Nanobody substitutions against a TfoX N-terminal domain-containing protein

The target is a TfoX N-terminal domain-containing protein from Actinomycetes.

Target sequence: MAYDEQLAARVRELVPPGTAETRMFGGLAFMVNTHMALSLSGDGLLVRVDDPEAAAARGAEEMRMGERVMTGFMRVPAAALATDDALAGWVGPAVAEAQATPPKVRKTPKTPRRPKGSDKNG

Starting nanobody, numbered sequentially along the chain: QVQLQESGGGLVQAGGSLRLSCKASGITFSIALVTWYRQAPGKERELVALIYLKDYIKTVDSVKGRFTISRDNVQNTVYLEMNNLKPEDTAVYYCNAQVLRERQDYWGQGTQVTVSS

All structures and binding changes here are computed predictions, not experimental observations.

Round 1. Carrying R101Y, the binder is predicted to bind far more weakly than the reference, the best design so far. R101 in CDR3 forms a salt bridge with target E13, which neutral tyrosine cannot keep. The variant cannot be placed reliably on the target, so either the lost charge or the added ring could be responsible.

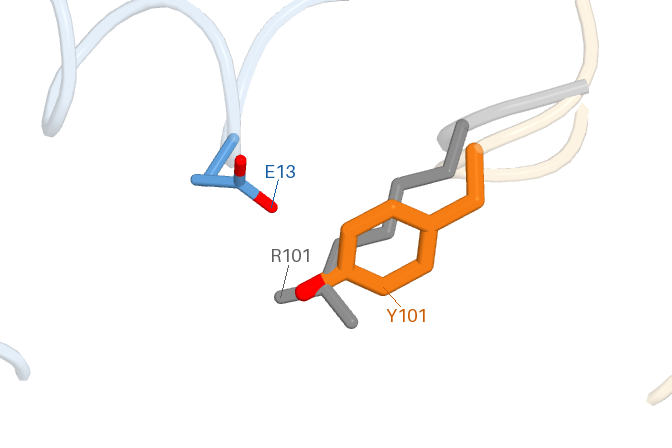
R101Y overlaid on the earlier pose near target E13, with the old side chain gray, the new one orange and target residues blue. Dashes in these pictures mark polar contacts in a single prediction; a bond that most other predictions lack is treated as absent in the text.

Round 2. Together, K58R and V99D make predicted binding stronger, and this becomes the reference. In CDR2, R58 keeps lysine's salt bridges to target D50 and E97 and its packing against A96, E97 and A100. Arginine offers more hydrogen-bond donors, and it also reaches the backbone of target P93. Binder position 99, in CDR3, only grazes target P17 before and after.

Elsewhere, binder R103 gains contact with target P17 and hydrogen bonds to the V15 and P16 backbone. Binder Y37 loses its hydrogen bond to target Q99, binder L100 leaves target V15, and the R101 salt bridge disappears, so that bridge seems dispensable. Neither substitution can be credited alone.

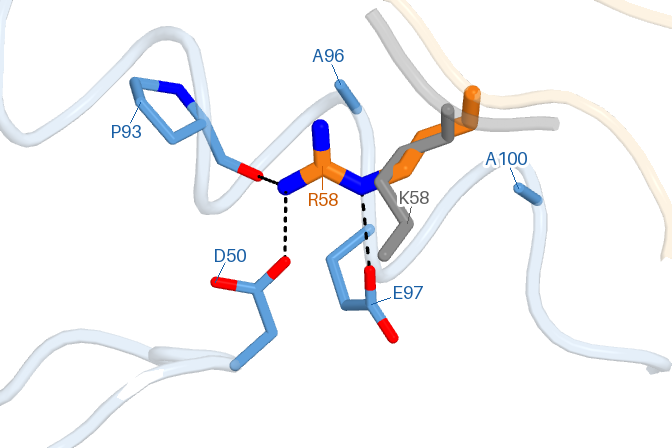
K58R with target D50, P93, A96, E97 and A100.

Round 3. For the variant with Y52I and Q104F, binding probably deteriorates sharply, and no dependable pose emerges. Y52 in CDR2 hydrogen-bonds to the backbone of target L14 and lies against G92 and V95. Isoleucine has neither its hydroxyl nor its flat ring. That is a plausible cause, but Q104 in CDR3, which only brushes target P17, changes too.

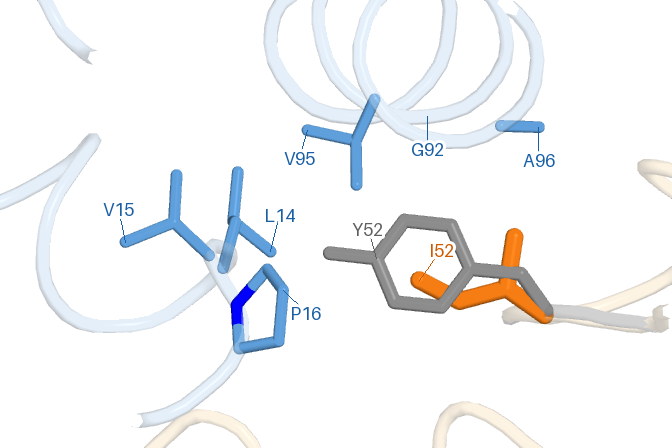
Y52I overlaid on the earlier pose, with target L14, G92 and V95.

Round 4. Bottom line on L100V: much poorer predicted binding. L100 in CDR3 rests against target L14. Valine is also hydrophobic, but it is shorter and branches nearer the backbone, so it may fall short or disturb the loop. Its pose is too uncertain to tell.

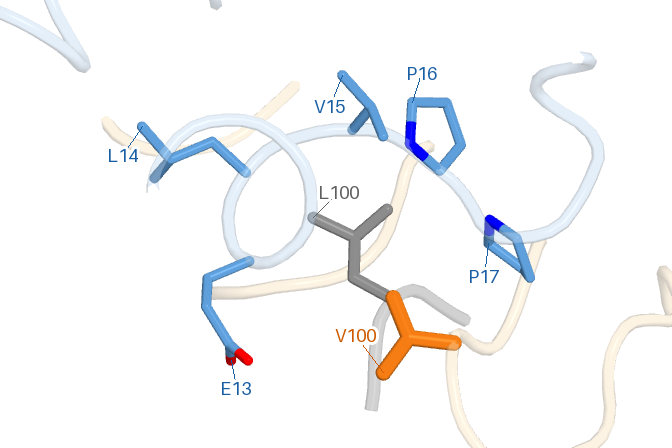
L100V beside target L14, V15 and P16.

Round 5. The L33M variant is modelled as a better binder than the reference and replaces it. In CDR1, methionine touches target P16 and Q99 just as leucine does, and its flexible, unbranched chain may fit between them more easily. Binder L53 gains contact with target L14, and binder Y56 with A88. Meanwhile binder L50 loses target A100, and binder L100 loses L14. These small rearrangements do not clearly explain the gain.

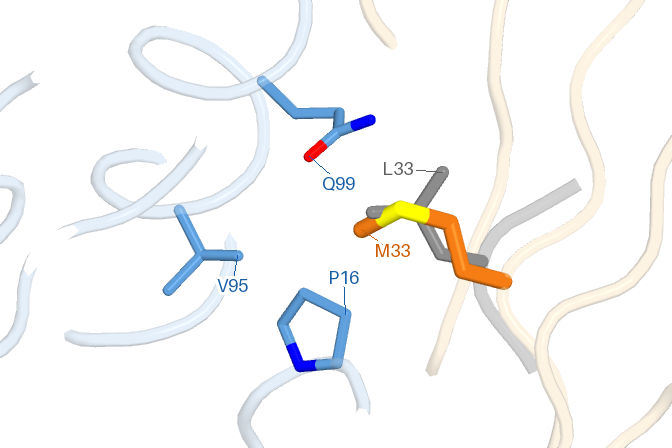
L33M with target P16, V95 and Q99.

Round 6. Y52W with Y56P, compared with the reference, is predicted to reduce affinity greatly. In the reference, both CDR2 tyrosines lie along a target helix. Y52 hydrogen-bonds to the G92 backbone and touches G92, V95 and A96. Y56 bonds to the A88 and G89 backbone and covers A88, G92 and P93. Tryptophan may be too large, or proline may distort the loop. The paired change, with no reliable pose, leaves this open.

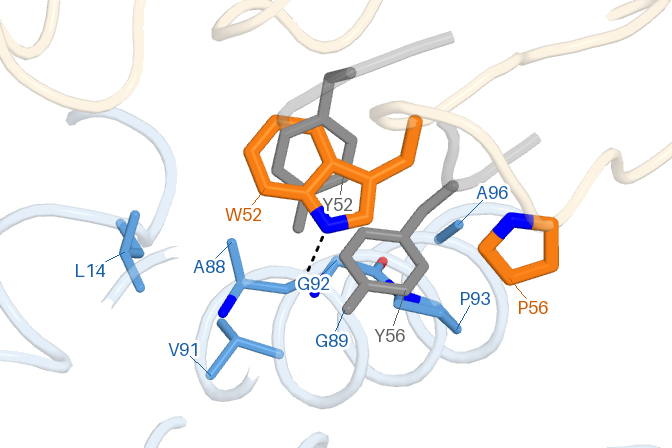
Y52W and Y56P near target A88, G89, G92, P93 and A96.

Round 7. Carrying D99E, the binder is strongly impaired in predicted binding. This CDR3 side chain keeps its charge, grows by one methylene and still only skims target P17. The contacts do not account for the loss, though an effect on loop shape is possible.

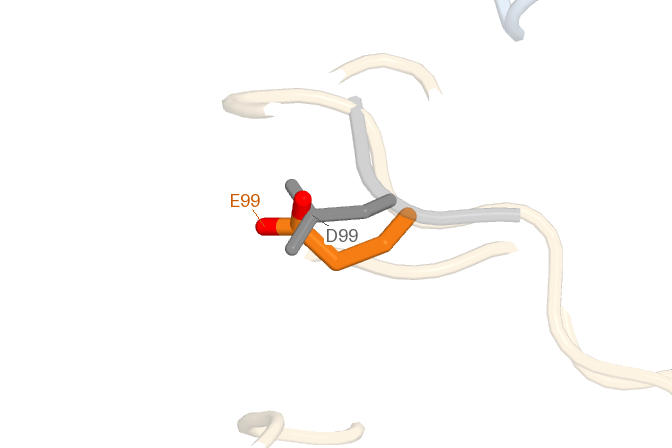
D99E, with no target residue close enough to be drawn.

Round 8. L50Y plus Y56F makes computed binding far weaker, with no trustworthy pose. Binder L50 in CDR2 sits against target A96 and Q99, where a tyrosine ring may not fit. Phenylalanine at binder position 56 keeps the ring but drops the hydroxyl available for backbone bonds at target A88 and G89. Their separate effects are unknown.

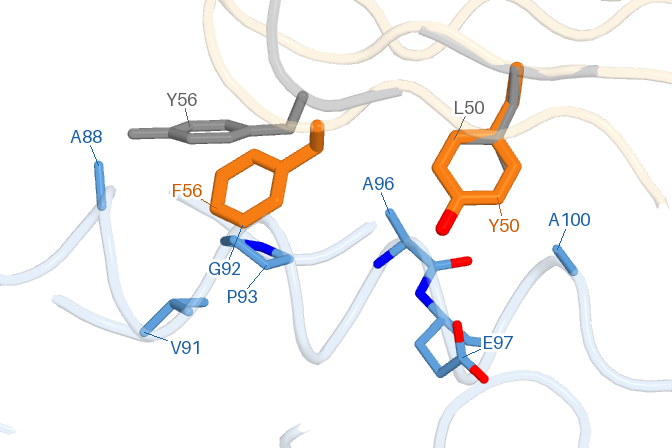
L50Y and Y56F overlaid on the earlier pose, with target A88, G92, P93 and A96.

Round 9. For the Q104Y variant, binding probably deteriorates severely. Glutamine at this CDR3 position is only in marginal contact with target P17, and tyrosine adds an equally faint touch at P115 in the target's tail. The ring finds no substantial packing, but the contacts do not explain so large a drop.

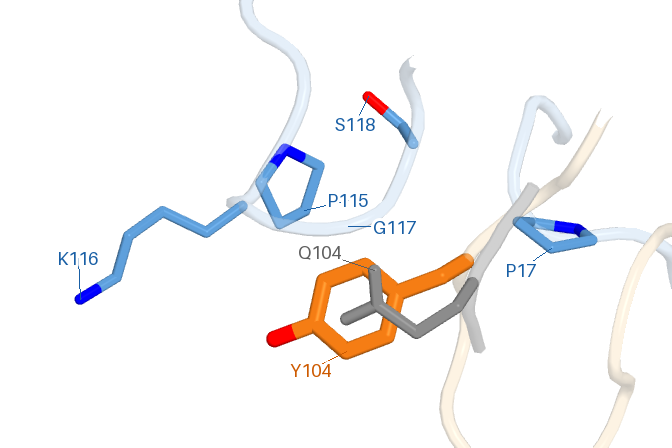
Q104Y near target P17 and P115, with the old binder overlaid on the new pose.

Round 10. Bottom line on L100F: far poorer predicted binding, and an unresolved pose. In the current reference, binder L100 leans on target P16. With both smaller valine and larger phenylalanine losing, the position seems to need leucine's size and shape rather than hydrophobicity alone.

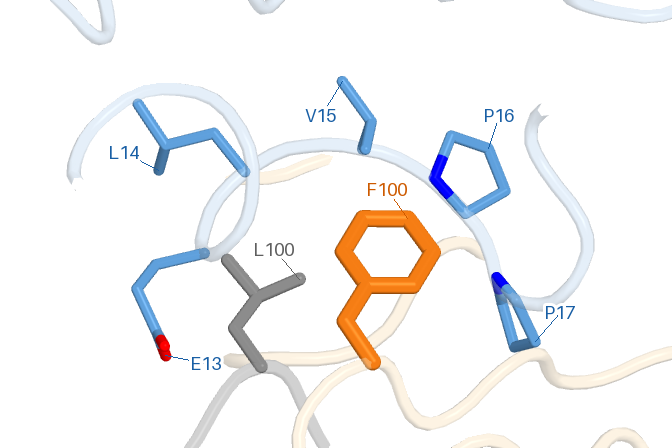
L100F beside target L14, P16 and P17.

Round 11. The R103E variant is modelled as a much worse binder than the reference. R103 in CDR3 lies against target P17 and hydrogen-bonds to the backbone of V15 and P16. Backbone carbonyls need a donor, which arginine supplies and a glutamate side chain does not. That loss is a likely cause, although the variant's placement is uncertain.

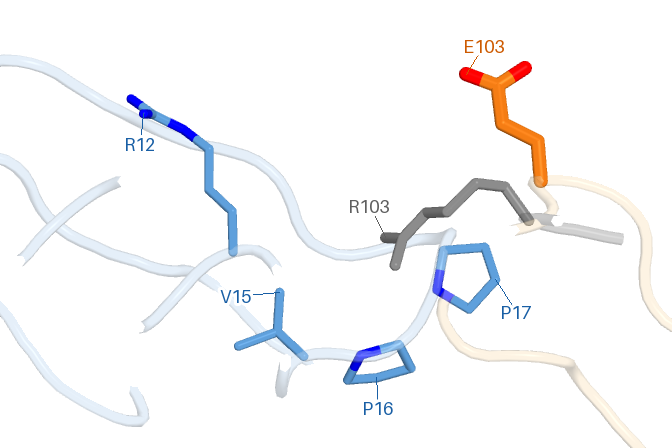
R103E overlaid on the earlier pose, with target R12, V15, P16 and P17.

Round 12. K54R with D105E, compared with the reference, is predicted to enhance affinity, and both are carried forward. In CDR2, R54 preserves lysine's salt bridge to target D85, and its broad guanidinium group may pair better with the carboxylate. In CDR3, D105 has no consistent target contact, while the longer E105 just reaches target P112 and R113. Either substitution could supply the gain.

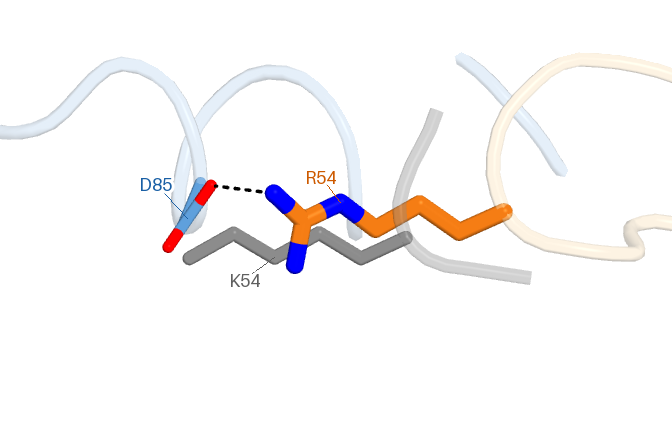
K54R with target D85.

Round 13. Carrying Y56S, the binder is improved in predicted binding and becomes the reference. Y56 hydrogen-bonds to the backbone of target A88 and covers A88, G92 and P93. Serine bonds to the G92 backbone instead and stays against P93. Binder Y37 regains its hydrogen bond to target Q99, binder Y52 gains contact with P16, and binder R54 settles against D85. The ring is evidently unnecessary, and a small polar residue may let its neighbors sit closer.

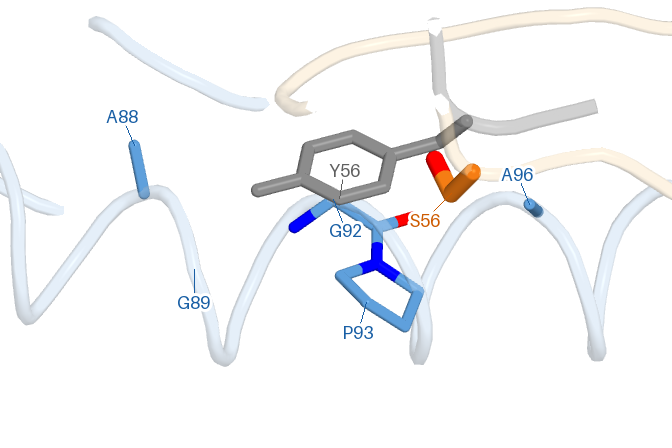
Y56S with target A88, G92 and P93.

Round 14. R58F makes predicted binding much weaker. Phenylalanine gives up the salt bridges to target D50 and E97 and the backbone bond to P93, keeping only contact with target A100. The binder shifts, and its Y37 loses the hydrogen bond to target Q99. A neutral ring appears poorly suited to this acidic patch.

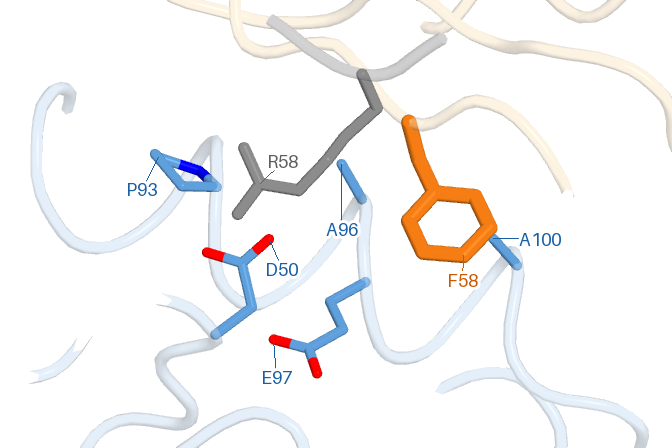
R58F with target D50, P93, E97 and A100.

Round 15. For the R58I variant, binding probably deteriorates, though less than with phenylalanine. Isoleucine stays against target A96 and A100, but arginine's salt bridges and hydrogen bond are gone, and the pose again moves. It seems to replace part of arginine's packing and none of its polar work.

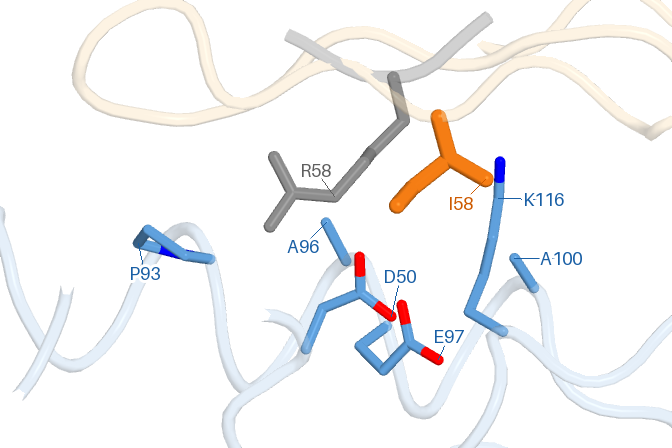
R58I with target D50, A96, E97 and A100.

Round 16. Bottom line on R103I: much poorer predicted binding, with no settled pose. Isoleucine could in principle rest against target P17, but its side chain cannot hydrogen-bond to the V15 and P16 backbone. Since a neutral residue loses as glutamate does, the missing arginine is a likelier explanation than the negative charge alone.

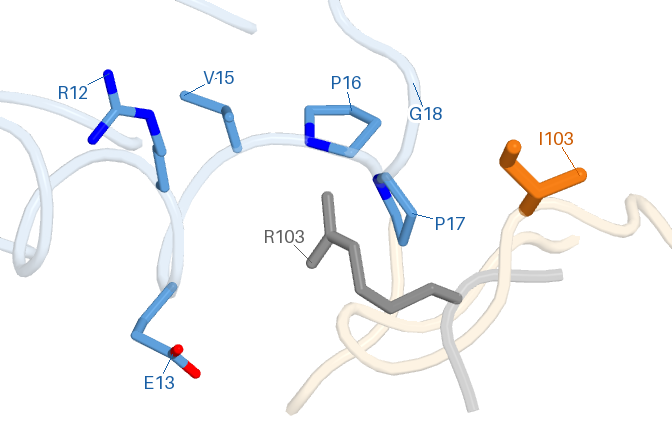
R103I overlaid on the earlier pose, with target V15, P16 and P17.

Round 17. The variant with R54Y and R103N is modelled as a far worse binder than the reference and cannot be placed with confidence. Binder R54 lies against target D85, A88 and G89, and tyrosine forfeits its salt bridge to D85. Asparagine at binder position 103 can donate hydrogen bonds but is uncharged and may be too short to reach the target loop. The two effects cannot be separated.

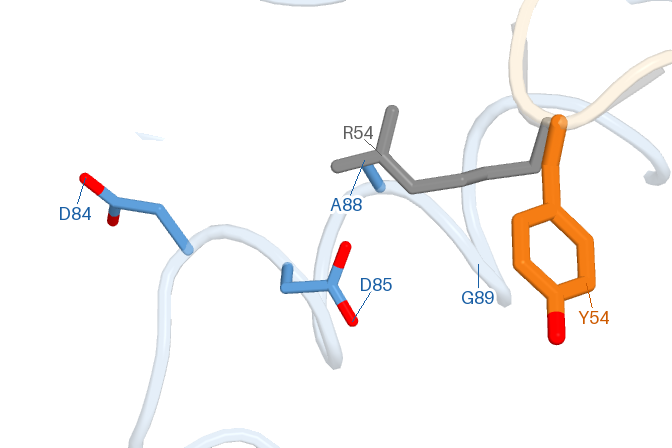
R54Y overlaid on the earlier pose, with target D85, A88 and G89.

The best design is the round 13 reference, carrying L33M, K54R, Y56S, K58R, V99D and D105E. It is predicted to bind far better than the start, with a confidently modelled interface.

Final sequence: QVQLQESGGGLVQAGGSLRLSCKASGITFSIAMVTWYRQAPGKERELVALIYLRDSIRTVDSVKGRFTISRDNVQNTVYLEMNNLKPEDTAVYYCNAQDLRERQEYWGQGTQVTVSS

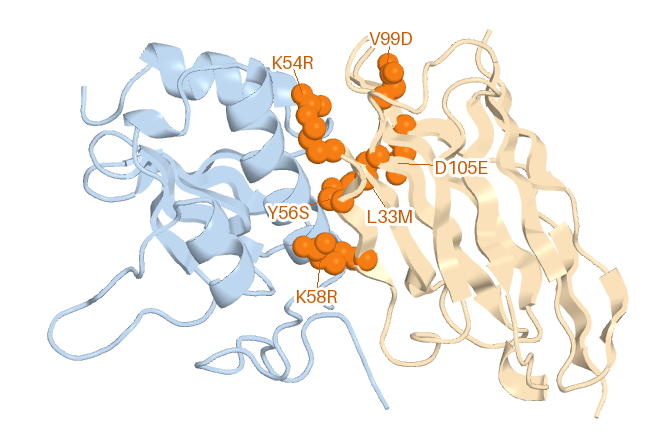
The final complex, with the target pale blue, the binder pale orange and side chains that differ from the start as orange spheres.

Against this target, the predictions favor long, positive side chains at three binder positions: R58 for target D50 and E97, R54 for D85, and R103 for the backbone of V15 and P16. The support is clearest at 58 and 103, where single replacements lose.

Between these, they favor closely fitted hydrophobic residues: binder M33 against target P16 and Q99, and binder L100 against L14. Along the target helix, small polar S56 is preferred to tyrosine beside G92 and P93. Binder L50 and Y52 also meet this helix and appear worth keeping, though they change only in pairs. Binder Y37, L47, L53 and Q98 complete the interface but are untested.

The predictions disfavor hydrophobic replacements at binder positions 58 and 103, an acid at 103, valine or phenylalanine at 100, tyrosine at 101 or 104, and glutamate at 99. CDR3 appears sensitive even where it scarcely meets the target.